# Editing a minibinder against an NlpC/P60 domain protein

The target, an NlpC/P60 domain-containing protein from Bacteroidota: MAQTNRANYLAWLFFALLLSSCGTSKIQVKQKVKPPNTIAVEDLIDHAQSFLGTPYKWGGQSKKGIDCSGLIYSCFDAINLPVPRVTSELVKTGSKVAPRDLVPGDLVFFKTGKSRKKVNHVGLVIGQKDRGALFIHASTSKGVMISKLDEPYWHSTFITARRLIK

The starting binder, a helical minibinder of 73 residues: DYFLTKEQIKEMKKNYKKFIELVKKGDITELFKFMNENYDKARKRFKDNKEMLLLIKINQRLFNKEVIDMFMD

Backbone model:
Amino acid sequence: MAQTNRANYLAWLFFALLLSSCGTSKIQVKQKVKPPNTIAVEDLIDHAQSFLGTPYKWGGQSKKGIDCSGLIYSCFDAINLPVPRVTSELVKTGSKVAPRDLVPGDLVFFKTGKSRKKVNHVGLVIGQKDRGALFIHASTSKGVMISKLDEPYWHSTFITARRLIK
Amino acid sequence: DYFLTKEQIKEMKKNYKKFIELVKKGDITELFKFMNENYDKARKRFKDNKEMLLLIKINQRLFNKEVIDMFMD
């Protein structure tokens, strides 16, 4: 499937929805019943995505500035599921997940920078396909951004993954 | 379609070009920021319509999954 054709289709779909209504259309929405844990994961990811572009700030957990575990803490707080604020405790939380079994909502942990004594970075998985995953995280250099787990830097610094929502 | 204003059509064409540009650049972070901005505009337009706000939320989630899948290919 050519990426350009898919991109064109998605662009038309995206903007047709946003601009199609002129106030004379009646739309009936039939919401499928979803398991509660699926809805919680979707809410978690929505919250994380709303922070895209937020600058990095050590100790922060707001739109004015946020650090890596602060983003996670803020997201889980939004769904009323309290988690540890610091990465060193967060990495011990939930169930261990093999990289090939990652799903959206899982946490991925890394050892980054010059000092490699402890796990010091965390992100939230927002998508996966085959053996790859996309995660959202607060980068010290670029703020809240989306990265690919299979990029060499992230692949080489990856340590473990955790699942907190069953 | 018959009810789109000239301003709405102009905005749609501009946003279409921007979307394609961001996909070609491979800048997934900026693409999602751009998408979020447009969904926020839609939520503002329909702020008093709970049914439309739900539709926007569902559409954003489905569209986000499709865009994610595109970048994972």
């Amino acid at each position: 499937m050519a990426q350009t054709n898919r991109a064109n289709y998605l662009a038309w779909l995206f903007f047709a929805l946003l601009l199609s209504s002129c106030g004379t259309s009646k739309i009936q929405v039939k919401q499928k019943v979803k398991p509660p844990n699926t809805i919680a994961v979707e809410d978690l990811i929505d919250h994380a995505q709303s922070f895209l572009g937020t600058p990095y700030k050590w100790g922060g957990q707001s739109k004015k500035g946020i650090d890596c575990s602060g983003l996670i803490y803020s997201c889980f707080d939004a769904i009323n599921l309290p988690v540890p604020r610091v990465t060193s405790e967060l990495v011990k939380t939930g169930s261990k997940v093999a990289p090939r079994d990652l799903v959206p909502g899982d946490l991925v942990f890394f050892k980054t920078g010059k000092s490699r004594k402890k796990v010091n970075h965390v992100g939230l998985v927002i998508g996966q396909k085959d053996r790859g995953a996309l995660f959202i995280h607060a980068s010290t250099s670029k703020g809240v951004m989306i990265s690919k787990l299979d990029e060499p830097y992230w692949h080489s610094t990856f340590i473990t993954a955790r699942r907190l929502i069953k | 379609d018959y009810f789109l204003t000239k301003e709405q059509i102009k905005e749609m064409k501009k946003n279409y070009k921007k979307f394609i540009e961001l996909v070609k650049k491979g800048d997934i972070t900026e693409l999602f920021k751009f998408m979020n901005e447009n969904y926020d505009k839609a939520r503002k337009r329909f702020k008093d319509n709970k049914e439309m706000l739900l539709l926007i939320k569902i559409n954003q989630r489905l569209f986000n999954k499709e865009v994610i899948d595109m970048f994972m290919d």

The site includes the target's hydrophobic helical stretch from L10 to L19, a polar helix face bearing E42, D43, D46 and Q49, and strands around I126, L134 and I146.

All structures and effects on binding here are computed predictions, not measurements. Each design is made from, and compared with, the best so far, called the parent.

## Design 1

F3M, N36G, M52L and I68N are flagged as probably far looser in binding than the parent. The model finds no reliable pose. Of these binder positions, N36 hydrogen-bonds to the backbone of target Q49 in the parent, and I68 rests against target I126 and L134. Glycine may destabilize the helix, and asparagine seems a poor match for those nonpolar partners.

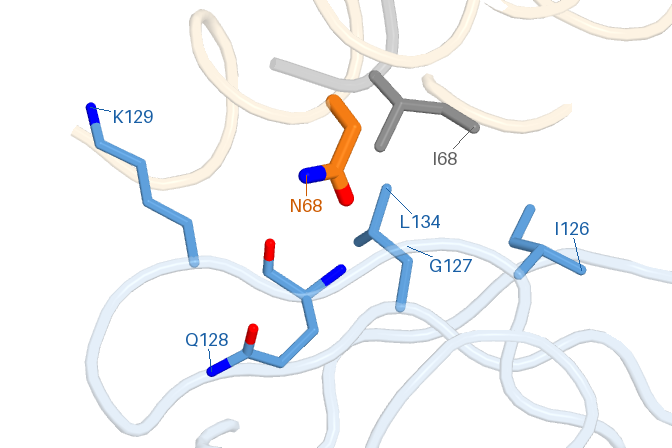
I68N near target I126 and L134, with the old side chain gray, the new one orange and target residues blue. Each close-up shows one of several predicted models, with close polar atoms joined by dashes; the text counts only contacts that most of the models share.

## Design 2

F32I, R61K, E66L and D73G leave a much weaker predicted binder, with no dependable pose. In the parent, binder R61 forms salt bridges with target E42, D43 and D46, E66 with target R6, and D73 with target R6 and K129. Disturbing these together may be costly, although trimming the binder's F32 beside target I146 could also contribute.

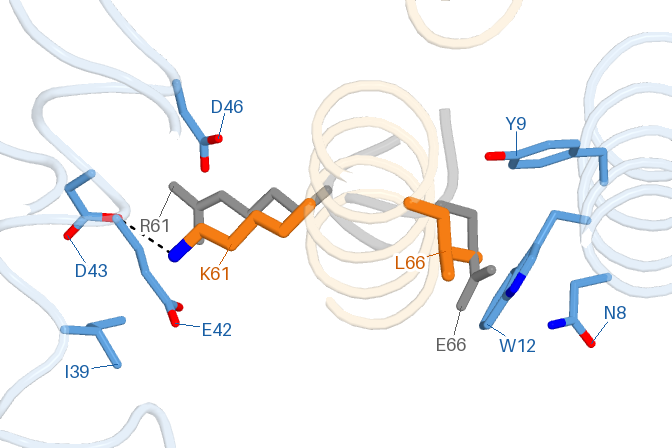
R61K and E66L with target Y9, W12, E42, D43 and D46.

## Design 3

D1S, T29L, F46R and K65H greatly weaken predicted binding. Binder L29 still touches target M145, but lacks the hydroxyl with which threonine bonds to the backbone of target I146. The neighboring binder I28 also loses that residue. New hydrogen bonds from binder R46 to the backbone of target S20 and S21 apparently cannot compensate.

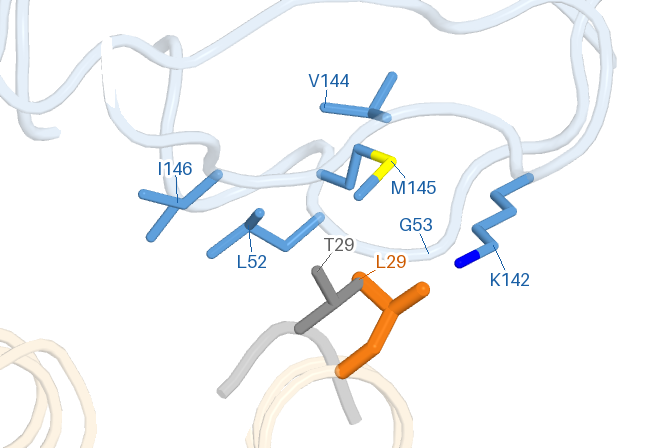
T29L beside target M145 and I146.

## Design 4

Y16F, F19V, I20L and E51R bring a likely loss of predicted affinity. In the parent, the binder's Y16, F19 and I20 cover target A7, N8, A11, W12 and F15. The pose shifts and none of the replacements keeps a steady contact, suggesting that the first helix has lost its fit.

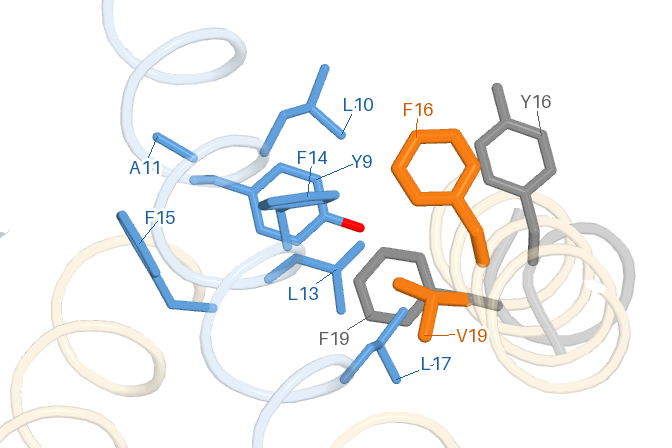
Y16F and F19V near target A11, F14 and F15.

## Design 5

Here F32M, A42W, L55R and M70F raise predicted binding. Binder W42 lies against target L18 and C22, where alanine only grazed L18, and F70 meets target R6 and L10. Binder M32 retains target Q49 and I146, while R55 gives up target I27 and V29 to skim the region around S20. Broader aromatic coverage is a plausible cause, though no edit is isolated. This design becomes the parent.

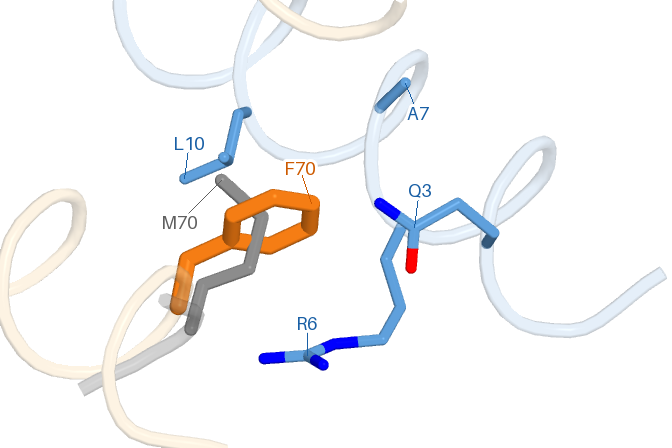
M70F with target Q3, R6, A7 and L10.

## Design 6

Next to the parent, the variant with I28A, K33Y, R61K and F70M is predicted to bind far worse. No trustworthy pose emerges. Alanine offers less surface to target I146, and lysine keeps the charge of binder R61 without the broad guanidinium group that bridges the target's acids. R61K also features in design 2, making it a suspect.

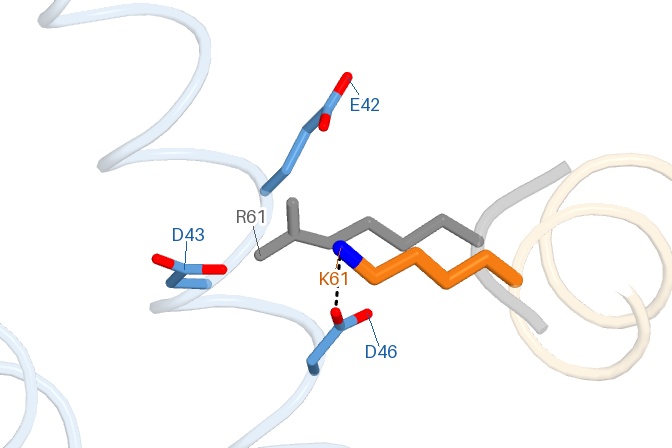
R61K facing target E42, D43 and D46.

## Design 7

F19Y, I28L, R55K and K65P are flagged as probably binding much more loosely, and the model cannot place the binder reliably. Binder K65 has no steady target contact, but proline there could distort the third helix. Tyrosine also brings a hydroxyl to where binder F19 meets nonpolar target L10, A11 and F14.

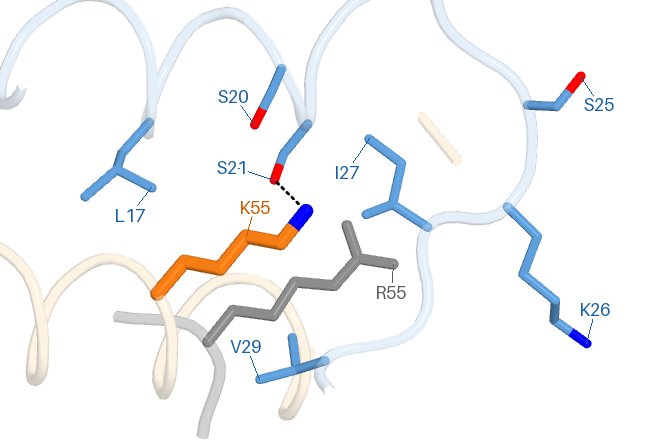
R55K near target S20, S21 and S25.

## Design 8

E66K and M72F leave an about equally good binder in the model, so the parent stays. Binder residue 66, which in this parent no longer pairs with target R6, touches target L13 with either charge. Binder F72 covers the same target surface as methionine, G127 to K129 and G132 to L134. Both positions appear tolerant.

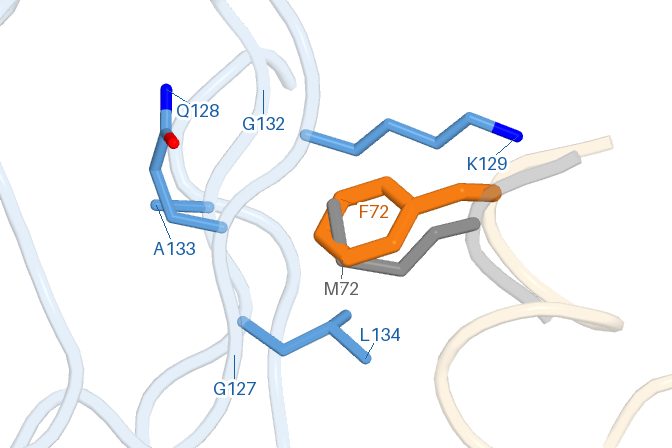
M72F against target G127 to K129 and G132 to L134.

## Design 9

Y2S and M32R sharply weaken predicted binding. Binder R32 gains a hydrogen bond to target Q49 and touches L52, but loses I146, while binder S2 gives up the tyrosine's contact with target C22. A charge may be ill-suited to the partly nonpolar site around position 32, although either edit could be responsible.

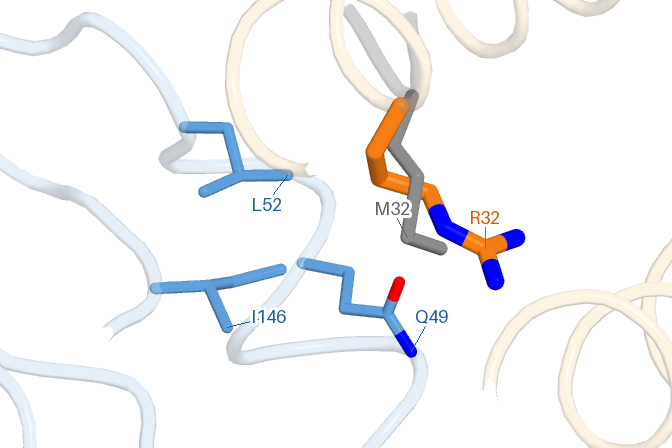
M32R among target Q49, L52 and I146.

## Design 10

Y16R, T29V, N59H and F70M register as a likely loss of affinity in the model. Valine resembles threonine in shape but has no hydroxyl, and binder position 29 again loses its bond to the backbone of target I146. Binder R16 loses target A11, and H59 exchanges hydrogen bonds to target L17 and S21 for bonds to the backbone of L13 and F14. Binder M70 keeps the phenylalanine's partners.

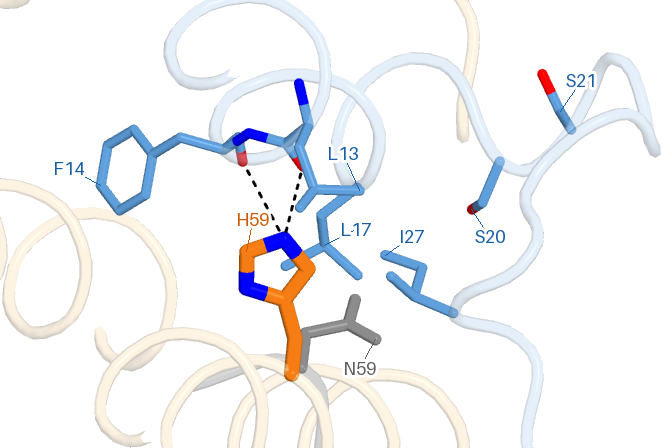
N59H with target L13, F14, L17 and S21.

## Design 11

Here T29D, R61F, E66Y and V67S lower predicted binding drastically, leaving no credible pose. Phenylalanine at binder position 61 cannot form salt bridges with the target's acids, and aspartate puts a charge where binder T29 meets target M145. Either change might account for the result.

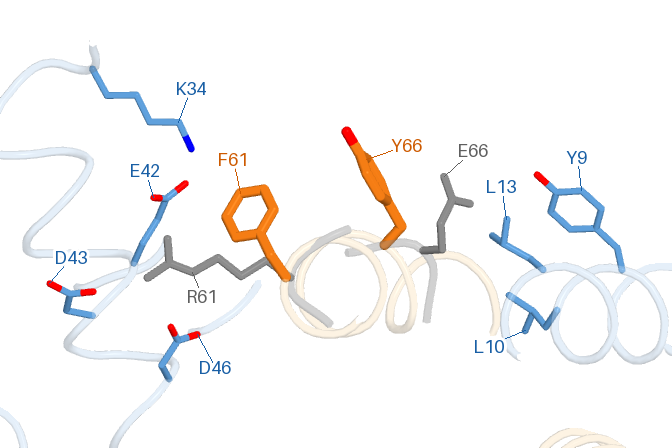
R61F and E66Y, laid onto the parent's pose, near target L13, E42, D43 and D46.

## Design 12

Compared with the parent, the M12L, R55Y, F63Q and F70W variant is expected to bind far worse. Its pose is uncertain. The parent's F63 sits among target L10, L13, F14 and L17, a greasy patch that probably disfavors glutamine. The bulk of binder Y55 or W70 may add to the cost.

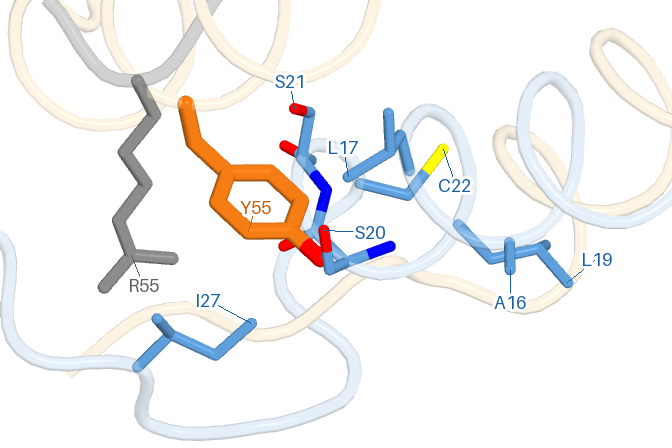
R55Y, laid onto the parent's pose, near target L17, S20 and S21.

## Design 13

Y16R, W42R, N59H and E66K are flagged as probably indistinguishable from the parent, which is retained. Binder R42 loses target C22 but still touches L18 and hydrogen-bonds to its backbone, so an aromatic ring seems optional here. Binder H59 lies against target L17 and L18. Because Y16R and N59H are tolerated in this combination, suspicion in design 10 shifts toward T29V or F70M.

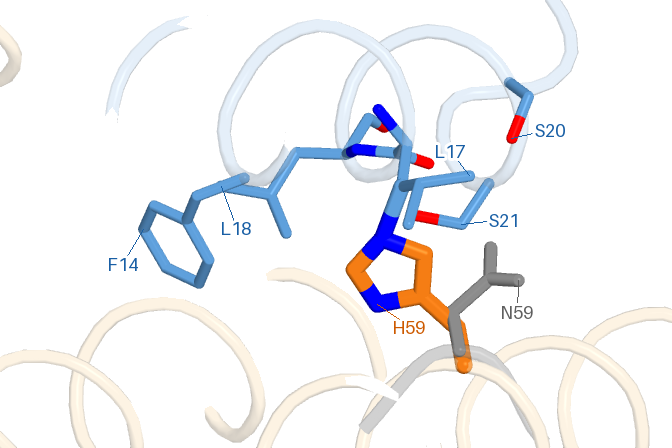
N59H beside target L17, L18 and S21.

## Design 14

Y2E, F19M, L54W and E66R leave predicted binding about as good as before, and the parent stands. Binder M19 keeps target A11 and F14 but loses L10, while W54 reaches target V29 and Q31. These changes may offset each other. Binder E2 loses target C22, as serine does in design 9, which points toward M32R as the costlier edit there.

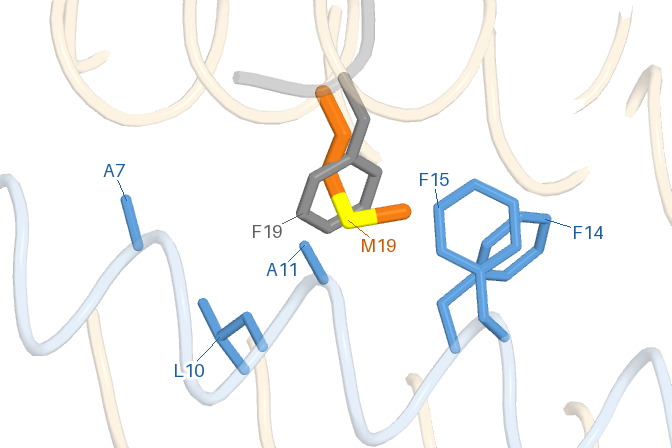
F19M with target L10, A11 and F14.

## Design 15

N15Y and F63M improve predicted binding. Binder Y15 meets target L18, whereas asparagine touched F15, and the nearby binder M12 gains target L18 and C22. Binder M63 keeps target L10, L13, F14 and L17. The tyrosine may extend hydrophobic coverage, or the flexible methionine may fit its patch better; their effects cannot be separated. Both edits are carried forward into the new parent.

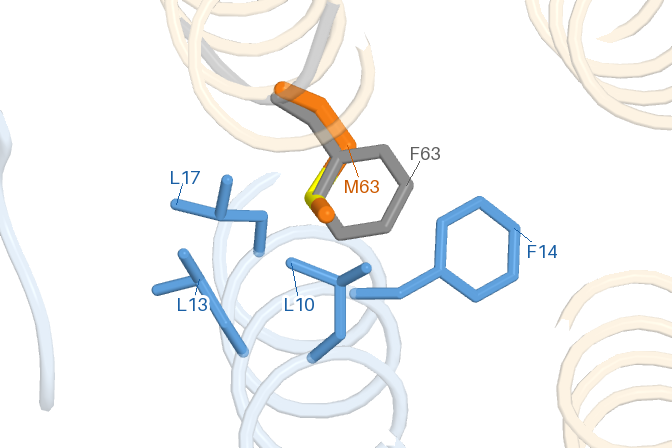
F63M among target L10, L13, F14 and L17.

## Design 16

Q8D, T29I, R55L and I58E signal a large loss of predicted affinity. Binder I29 loses the hydrogen bond to the backbone of target I146, and L55 loses the one to the backbone of target S20. Binder E58 pairs with target K34 but approaches the like-charged E42, a possible source of repulsion. The pose shifts, and binder Y15 leaves target L18.

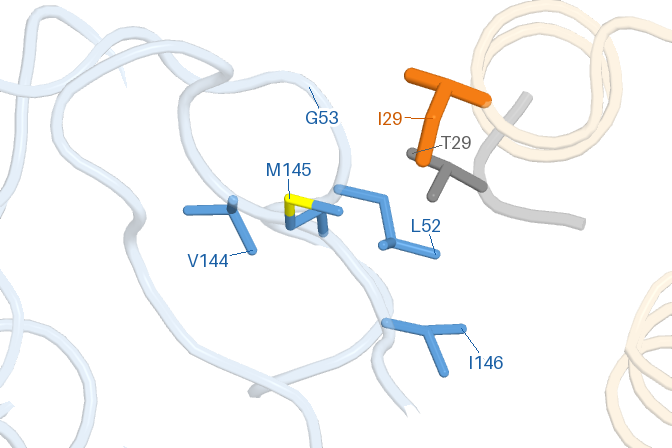
T29I beside target M145 and I146.

## What this target wants from a binder

Design 15 is the best overall, with a confidently modelled interface and far better predicted binding than the start. It carries N15Y, F32M, A42W, L55R, F63M and M70F.

Its sequence: DYFLTKEQIKEMKKYYKKFIELVKKGDITELMKFMNENYDKWRKRFKDNKEMLLRIKINQRLMNKEVIDFFMD

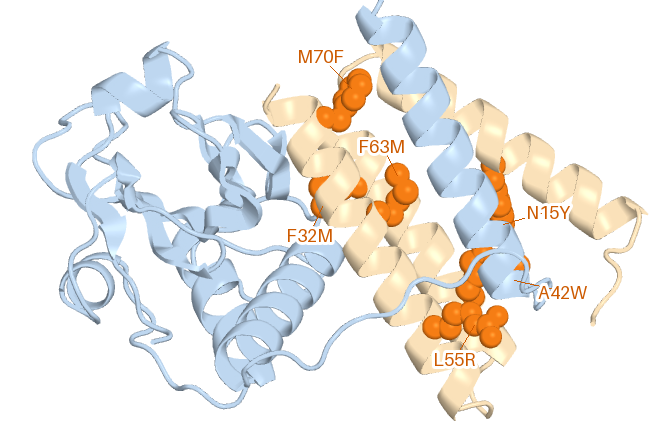
The whole final complex, with the target pale blue, the binder pale orange and side chains that differ from the start as orange spheres.

The predictions favor broad nonpolar coverage of the target's hydrophobic helix: phenylalanine or methionine at binder position 19, methionine at 63, and aromatic rings at 15 and 70. Toward the target's strands, they favor hydrophobic side chains at binder positions 28, 32, 68 and 72.

They also favor keeping specific polar partners: binder T29 for the backbone of target I146, and binder R61 for target E42, D43 and D46. Every design replacing either fares worse, though always alongside other edits. Binder N64 with target Q49, and D73 with target R6 and K129, also persist in the final interface.

Binder position 66 appears to accept either charge, and 42 either tryptophan or arginine. The predictions argue against a charge at 32, polar side chains at 63 or 68, and glycine or proline within the helices. Since the edits come in groups, each of these preferences remains an inference.